Side-chain changes in a minibinder directed at a Helicobacter TfoX-domain protein

The starting design was a 66-residue helical minibinder, modelled against a TfoX N-terminal domain-containing protein from Helicobacter. All structures and changes in binding were computed, and none was checked by experiment.

Target sequence: MASSEAFKDFVLERLEQCAREYLNGAFAFSALKMFGEYCVYISEFGNLESQRSKKVLFLLCDEQVFIKKYEALDEVASEYEGFFALGFPFVGAREHYILDIENLELLAKIVQSTLPYLPTPKSKNTHQSKRAKARKPNLLEQ

Starting binder: SEDDFLNRSGPKNKEEYRKAIFKLLKKLGKDKGIPESEYKYIDSKDQLRKFFKKNGLDDLFEITFD

Co-folded model of the target and the binder:
């Protein structure tokens, strides 16, 4: 199964509108095509470090919007029955919420509730440290 | 444990997991020019994690599978 480019564009447009109306324009969104599906990222608008380390927000699979089932979302889901379903975006995946994104105020709550828990990308600057660790530790300089 | 590579949403054994993962990754591998031999025989969560990490997709692995 797959998600269309038109669907991806629709989701990005909803997120941008959500950010303008409910999140003070503080976020930027982008998508990357993966597995015939899309991965949607969030970063802080105007923050270069955040843009270099943008975080995965959604997976778009089978024309549906998936977000990892963070515990922080369980209460929001109980308040907004009918906007959350359960499902799995890929074989072997953890359970996710499937979102209805028509309600922009809810979409903003989802973004705000999950932002602290989104994975931080691994630092690329530690590659030198890992290589130095693999070499002989005969240097006395620190 | 042996259950680390299986979850309740999907395949019942390692061979079914391997087939499903190969199907999933085939489009990514084709798009990125990755030889099929690098992902055809992935049949565990640890192997899948290593594949994603090798390809700079550790964040995606964490949010999707971990």
């Amino acid at each position: 199964m797959a998600s269309s480019e038109a669907f991806k564009d629709f989701v990005l447009e909803r997120l941008e509108q959500c950010a303008r109306e409910y999140l003070n324009g503080a976020f930027a969104f982008s998508a990357l095509k993966m597995f015939g599906e899309y991965c949607v990222y969030i970063s802080e608008f105007g923050n270069l470090e955040s843009q270099r380390s943008k975080k995965v927000l959604f997976l778009l699979c089978d024309e549906q919007v998936f977000i990892k089932k963070y515990e922080a979302l369980d209460e929001v889901a109980s308040e907004y029955e009918g906007f959350f379903a359960l499902g799995f975006p890929f074989v072997g995946a953890r359970e996710h919420y499937i979102l209805d994104i028509e309600n922009l105020e809810l979409l903003a709550k989802i973004v705000q509730s999950t932002l602290p828990y989104l994975p931080t990308p691994k630092s690329k600057n530690t590659h030198q440290s890992k290589r130095a660790k693999a070499r002989k530790p005969n240097l006395l300089e620190q | 444990s042996e259950d680390d590579f299986l979850n309740r949403s999907g395949p019942k054994n390692k061979e079914e997991y391997r087939k499903a993962i190969f199907k999933l990754l085939k489009k990514l591998g084709k798009d990125k020019g990755i030889p099929e031999s690098e992902y055809k025989y992935i049949d565990s969560k640890d192997q899948l994690r290593k594949f994603f990490k090798k390809n700079g997709l550790d964040d995606l692995f964490e949010i999707t599978f971990d």

Hydrophobic residues from the binder's second, third and fourth helices gathered around target Met34 and Phe35. Its C-terminal stretch lay along the target's Phe90–Arg94 loop and formed backbone hydrogen bonds with target Lys68, Arg94 and His96. Each trial mutated the best binder so far, called the reference, and was compared with it.

Trial 1. Lysine 27 was changed to arginine, phenylalanine 52 to leucine, leucine 57 to isoleucine and glutamate 62 to glutamine. The first three had touched target Met34, Phe35 or Gly36, and the glutamate target Lys68 and Pro119. With these mutations present, the binder's predicted hold loosened. No reliable pose emerged, so the contacts offered no explanation.

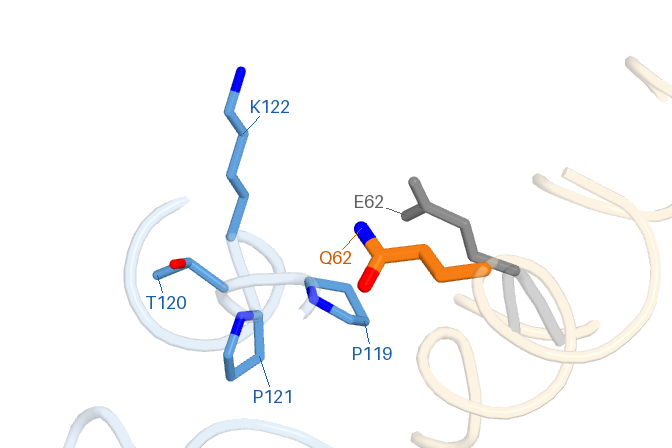
Glutamate 62 to glutamine near target Pro119 and Lys122, with the old side chain gray, the new one orange and target residues blue. Dashes in these pictures mark polar contacts in a single prediction; the discussion ignores those that don't recur across predictions.

Trial 2. Alanine 20, against target Val91, became proline, and lysine 27, against target Phe35 and Gly36, became glutamine. The model suggested that this variant plausibly bound worse. Its placement was uncertain, but proline lacks a backbone amide hydrogen and may have disturbed the second helix.

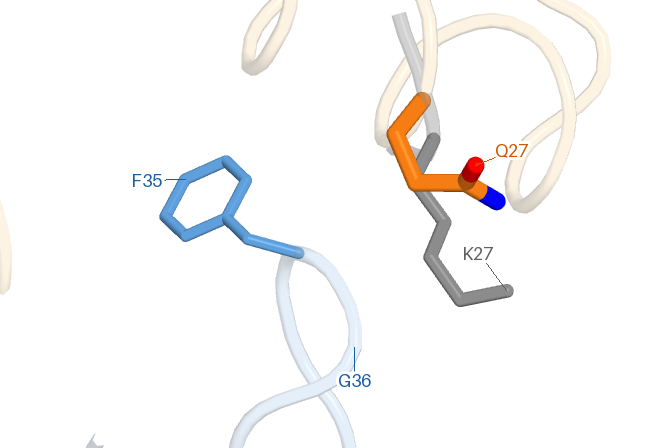
Lysine 27 to glutamine, overlaid on the earlier pose, with target Phe35 and Gly36.

Trial 3. Leucine 24 was mutated to methionine and leucine 60 to lysine. Both had touched target Phe35, the former also reaching Phe90 and the latter Met34. The predicted association deteriorated sharply. No dependable complex was obtained, although a charge at position 60 would probably suit these nonpolar neighbours poorly.

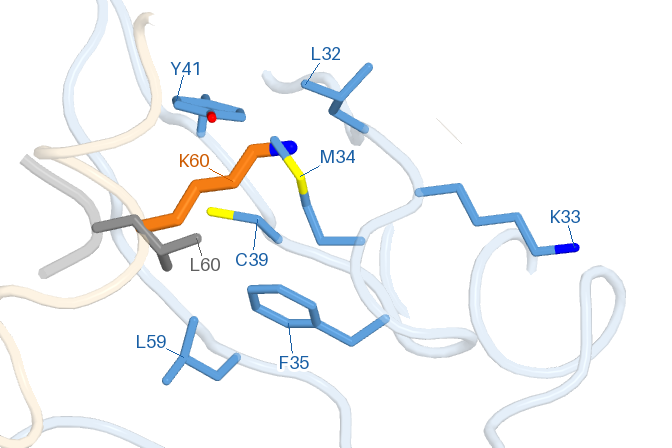
Leucine 60 to lysine, overlaid on the earlier pose, with target Met34, Phe35 and Leu59.

Trial 4. The mutations were aspartate 59 to glutamate, glutamate 62 to aspartate, threonine 64 to leucine and aspartate 66 to glutamate. The original residues had met, respectively, target Pro121; Lys68 and Pro119; Leu59, Phe90 and Arg94; and Arg94. Swapping these in left an about equally good predicted binder, and the reference stayed. Binder Leu64 additionally reached target Pro89 and Ala93, but binder Leu25 and Phe52 left target Phe35, so gains and losses may have cancelled.

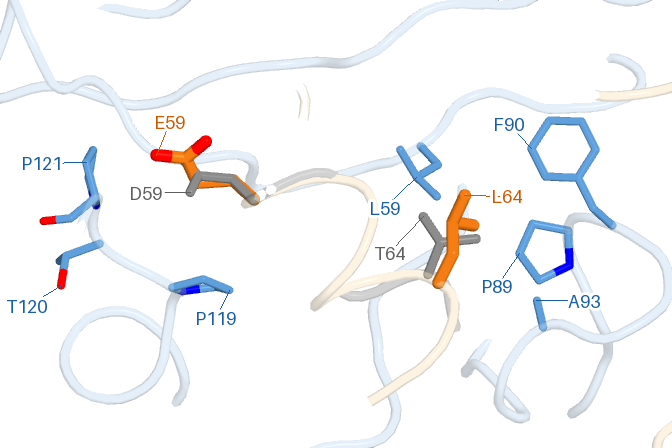
Threonine 64 to leucine and aspartate 59 to glutamate, with target Leu59, Phe90, Pro119 and Pro121.

Trial 5. Proline 11 and leucine 24 each became valine, aspartate 59 became arginine and threonine 64 aspartate. They had touched target Val91, the Phe35–Phe90 pair, Pro121 and the Leu59–Phe90 pair, respectively. The binder's hold was predicted to slacken. The pose was unresolved, but a carboxylate beside target Leu59 and Phe90 was one possible cost.

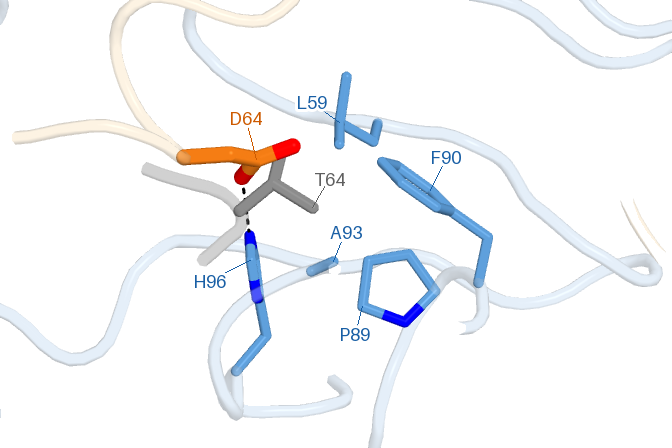
Threonine 64 to aspartate, with target Leu59, Phe90 and Ala93.

Trial 6. Tyrosine 17 was changed to arginine, phenylalanine 52 to glutamate, glutamate 62 to alanine and isoleucine 63 to valine. The tyrosine had grazed target Gly92, the phenylalanine had met target Phe35, and the other two lay by target Lys68 and Pro119. With these in place, computed binding was plausibly poorer. No trustworthy pose resulted, though replacing an aromatic neighbour of target Phe35 with an acid may have contributed.

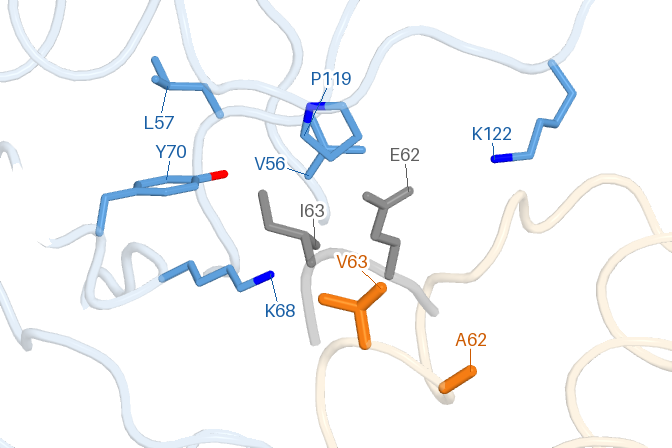
Isoleucine 63 to valine and glutamate 62 to alanine, overlaid on the earlier pose, with target Val56, Lys68 and Pro119.

Trial 7. Tyrosine 17 became alanine, leucine 24 isoleucine, threonine 64 phenylalanine and phenylalanine 65 tyrosine. All had bordered the target's Phe90–Ala93 stretch, and the leucine also touched target Phe35. The modelled association seemed to deteriorate. Without a credible pose, the cause remained open.

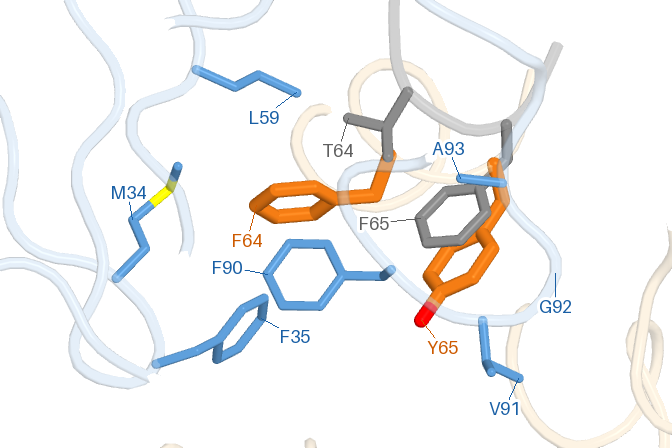
Threonine 64 to phenylalanine and phenylalanine 65 to tyrosine, with target Phe35, Phe90 and Gly92.

Trial 8. Isoleucine 63, which rested against target Val56, Lys68 and Pro119, was mutated to valine. The swap gave a stronger predicted binder, which became the reference. The valine touched target Leu59 instead of Lys68 and kept its other contacts, including the backbone hydrogen bond to target His96. Binder Lys45 also no longer sat near the like charge of target Arg94. A slightly smaller branched side chain probably fitted better here, which suggested that the loss in trial 6 arose from the accompanying mutations.

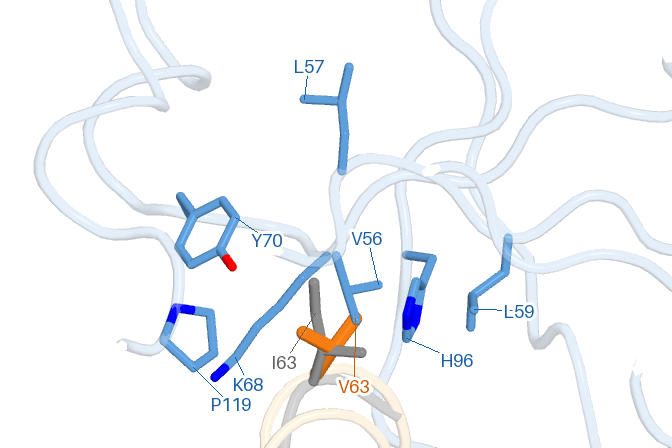
Isoleucine 63 to valine, with target Val56, Leu59, His96 and Pro119.

Trial 9. Glycine 33, a loop residue without persistent target contact, was changed to asparagine. With this mutation present, the predicted hold loosened. The asparagine also stayed clear of the target, leaving the result unexplained.

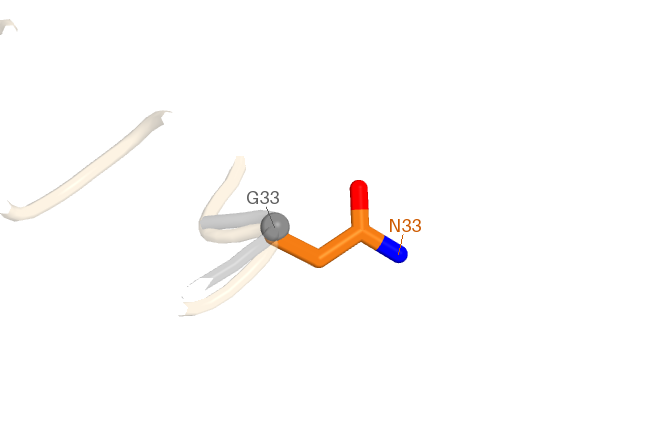
Glycine 33 to asparagine, with the old binder overlaid on the new pose and no target residue close enough to draw.

Trial 10. Alanine 20 and glutamate 62 each became glycine, aspartate 58 became histidine and aspartate 66 glutamate. The alanine had touched target Val91, the glutamate target Lys68 and Pro119, and the aspartates target Lys122 (faintly) and Arg94. According to the model, this variant plausibly bound far worse. It could not be placed with confidence, but two flexible glycines may have weakened the helices.

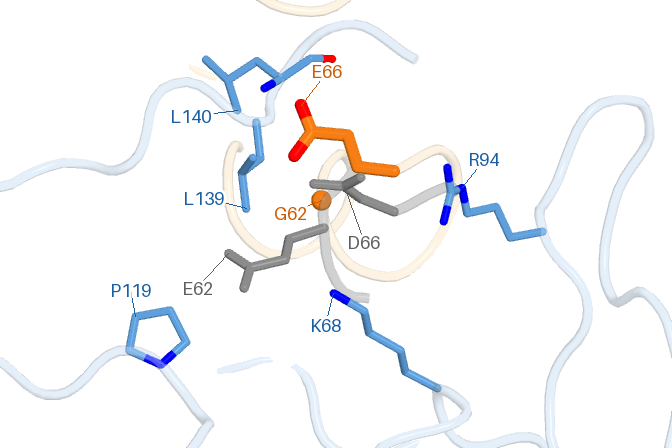
Aspartate 66 to glutamate and glutamate 62 to glycine, with target Lys68, Arg94 and Pro119.

Trial 11. Aspartate 66, whose backbone hydrogen-bonded to target Arg94, was mutated to asparagine. The computed association seemed to hold, and the reference was retained. The asparagine only brushed target Lys68 and Arg94, suggesting that neither the terminal residue's side-chain charge nor its hydrogen bond was essential.

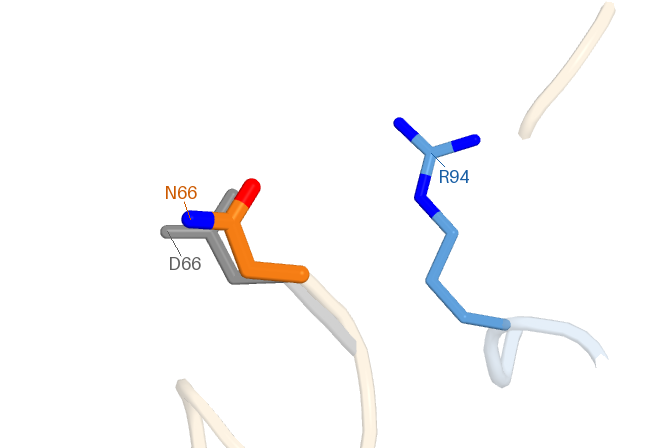
Aspartate 66 to asparagine, with target Arg94.

Trial 12. Arginine 8, which skimmed target Phe88, became glutamine, and aspartate 31, which had no lasting contact, became glutamate. Swapping in the pair produced a stronger predicted binder and a new reference. Binder Gln8 settled against target Phe88, while binder Glu31 lay along target Lys33, Met34 and Phe35 and hydrogen-bonded to the backbone of Phe35 and Gly36. Binder Leu25 lost touch with target Phe35. The extra methylene probably brought the carboxylate within reach of the loop, although neither mutation was tested alone.

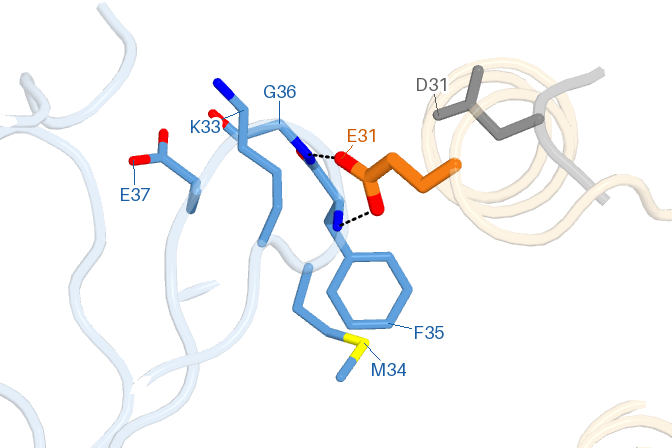
Aspartate 31 to glutamate, with target Lys33, Met34, Phe35 and Gly36.

Trial 13. Valine 63, against target Val56, Leu59 and Pro119, was changed to alanine, and phenylalanine 65, against target Gly92 and Ala93, to leucine. The binder's hold was predicted to loosen greatly. No firm pose was found, but both mutations removed nonpolar surface that had probably helped seat the fourth helix.

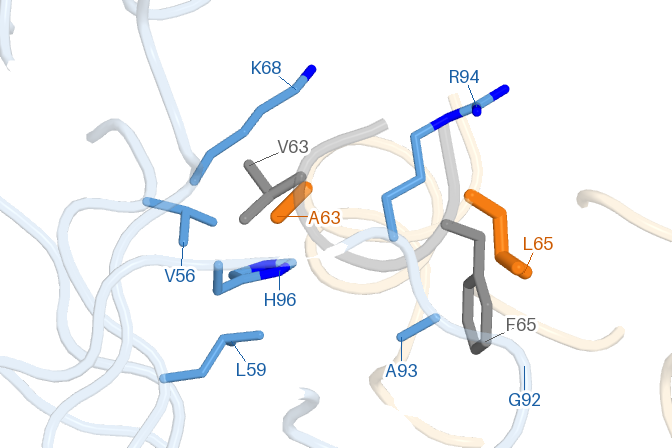
Valine 63 to alanine and phenylalanine 65 to leucine, with target Val56, Leu59, Gly92 and Ala93.

Trial 14. Valine 63 to alanine was next combined with threonine 64 to glutamate. Both original residues had touched target Leu59, and the threonine shared a backbone hydrogen bond with target Arg94. With these in place, modelled binding was plausibly much worse. The pose was again undetermined. Alanine may have underfilled its site, and glutamate may have brought charge into a hydrophobic one.

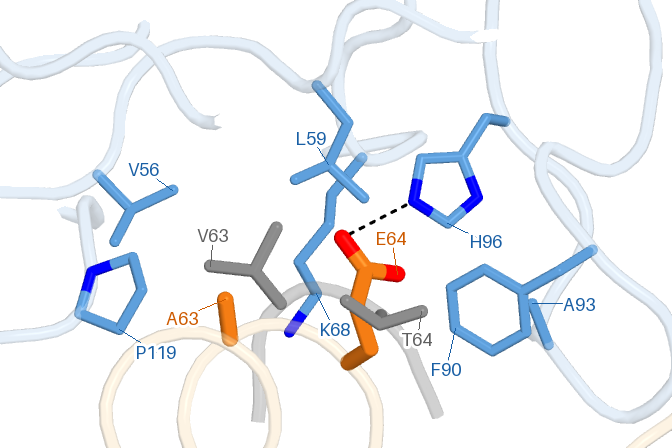
Threonine 64 to glutamate and valine 63 to alanine, with target Val56, Leu59 and Phe90.

Trial 15. Leucine 6 was mutated to isoleucine and glycine 33 to asparagine, neither having consistently touched the target. The predicted association seemed to improve, and both were carried forward. Neither new residue made lasting contact, although binder Ser9 now met target Phe88. Since the asparagine alone had been unfavourable, the isoleucine or the combination was presumably responsible, for reasons the contacts left unclear.

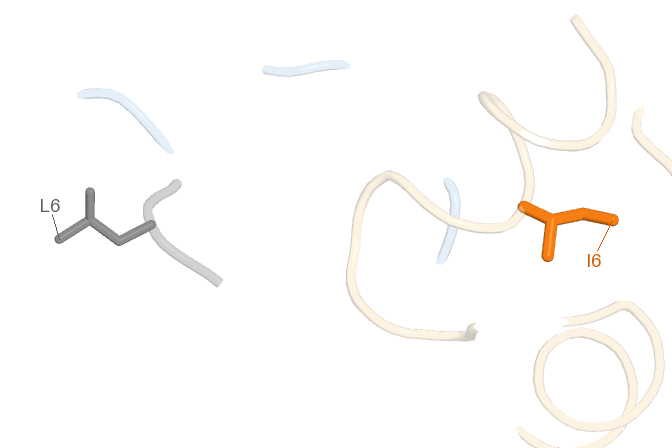
Leucine 6 to isoleucine, with the old binder overlaid on the new pose and no target residue near enough to show.

Trial 16. Phenylalanine 5 became tyrosine, leucine 24 and glutamate 31 each became valine, and glutamate 62 became tyrosine. They had contacted, respectively, target Gly92; Phe35, Phe90 and Val91; Lys33 through Gly36; and Lys68 and Pro119. These swaps left a far weaker predicted binder. No reliable complex formed in the model, but valine could not have supplied the side-chain hydrogen bonds of binder Glu31.

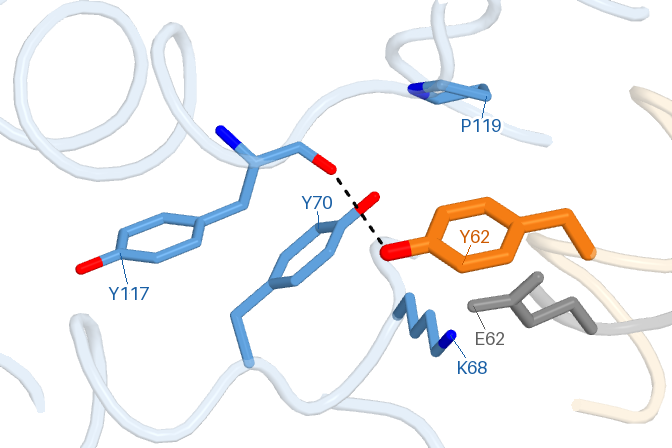
Glutamate 62 to tyrosine, with target Lys68, Tyr70 and Pro119.

Trial 17. The mutations were proline 11 to alanine, tyrosine 17 to tryptophan, leucine 60 to isoleucine and threonine 64 to leucine. The proline had touched target Val91, the tyrosine had grazed target Val91 and Gly92, the leucine had met target Met34 and Phe35, and the threonine target Leu59 and Arg94. With all four present, the predicted hold tightened, and the variant became the reference. Binder Ala11, which has the amide hydrogen proline lacks, bonded to the backbone of target Val91, and binder Gly10 to that of Val91 and Ala93. Binder Trp17 hydrogen-bonded to the backbone of target Gly92. Binder Ile60 gained target Val56, and binder Leu64 gained target Phe35, Phe90 and Ala93, while binder Gln8 and Ser9 left target Phe88. Backbone pairing and fuller hydrophobic contact probably both helped, though no single mutation could be credited, and leucine 64 had brought no net gain in trial 4's combination.

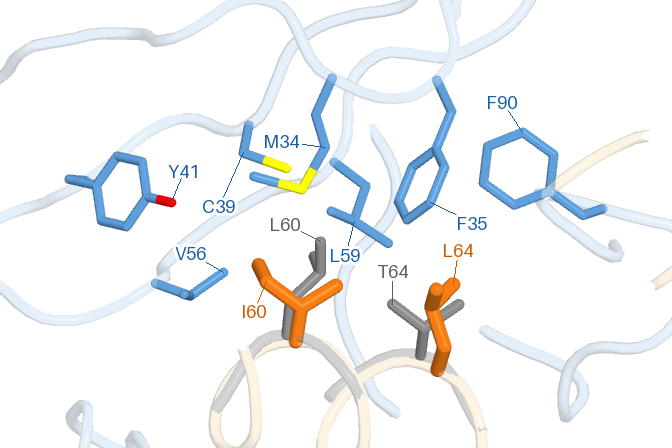
Threonine 64 to leucine and leucine 60 to isoleucine, with target Met34, Phe35, Val56, Leu59 and Phe90.

Trial 18. Leucine 28 was changed to lysine, phenylalanine 52 to tryptophan, leucine 57 to isoleucine and isoleucine 60 to leucine. All had adjoined target Met34 or Phe35. The calculation indicated that this variant plausibly bound far worse, and it yielded no convincing pose. Because earlier references had carried leucine 60, added charge or bulk beside target Phe35 seemed the likelier cause.

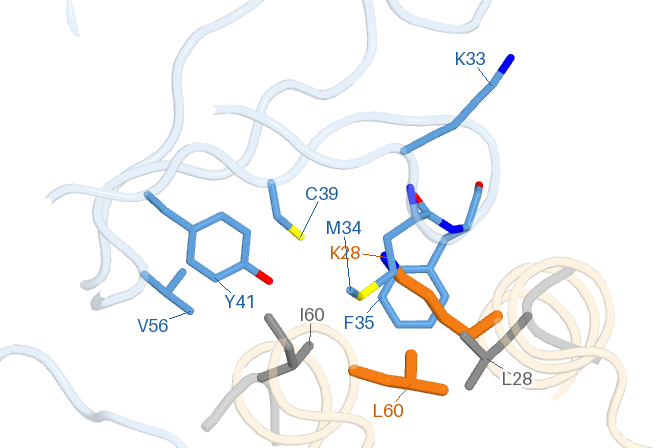
Isoleucine 60 to leucine and leucine 28 to lysine, overlaid on the earlier pose, with target Met34, Phe35 and Val56.

Trial 19. Glutamate 31, hydrogen-bonded to the backbone of target Phe35 and Gly36, became tryptophan, and valine 63, against target Val56, Leu59 and Pro119, became leucine. The computed association seemed to deteriorate. The tryptophan touched only target Met34, and the leucine lost target Leu59 and Pro119. Binder Trp17 also lost its hydrogen bond, and binder Phe52 and Leu57 their target contacts, suggesting that the larger side chains had shifted the interface.

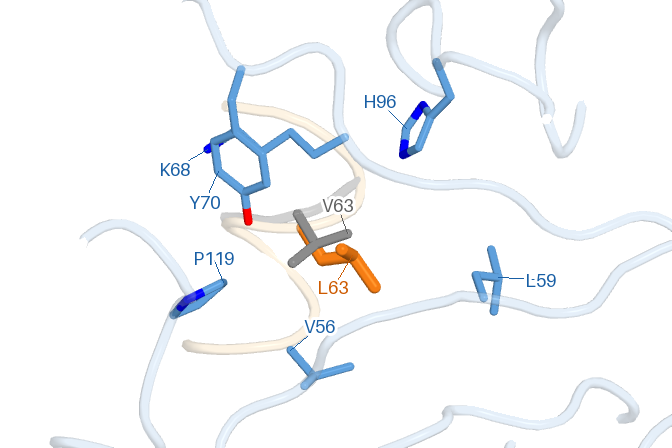
Valine 63 to leucine, with target Val56, Leu59, His96 and Pro119.

The best design was that of trial 17, which also carried the mutations of trials 8, 12 and 15. It was predicted to bind far better than the starting design, with a confidently modelled interface.

Final binder: SEDDFINQSGAKNKEEWRKAIFKLLKKLGKEKNIPESEYKYIDSKDQLRKFFKKNGLDDIFEVLFD

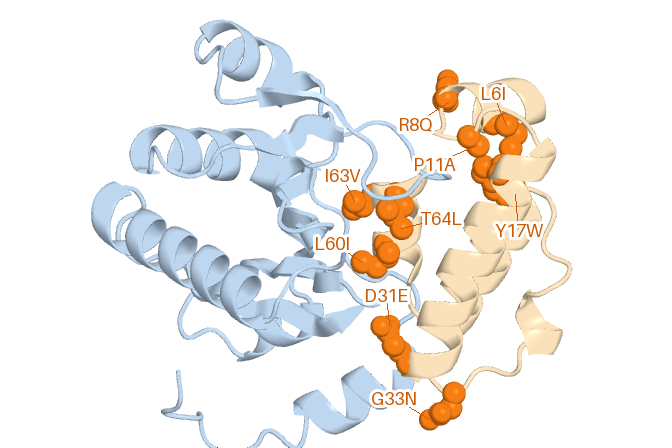
The final complex, with the target pale blue, the binder pale orange and side chains that differ from the start as orange spheres.

The predictions favoured a hydrophobic enclosure of target Met34 and Phe35 by binder Leu24, Leu28, Phe52, Leu57, Ile60 and Leu64, edged by a glutamate at binder position 31 that could reach the target backbone. They favoured valine at binder position 63, against target Val56, Leu59 and Pro119, the only substitution to help in isolation. Along target Val91–Arg94, the preferred design offered backbone hydrogen bonds from Gly10, Ala11 and Leu64, and aromatic side chains at positions 17 and 65. Binder position 66 was tolerant, whereas position 62 fared well only with an acid. Features to avoid, all inferred from combined mutations, were charges at binder positions 28, 52, 60 and 64, replacement of Leu24, alanine or leucine at position 63, and proline or glycine within the contacting helices.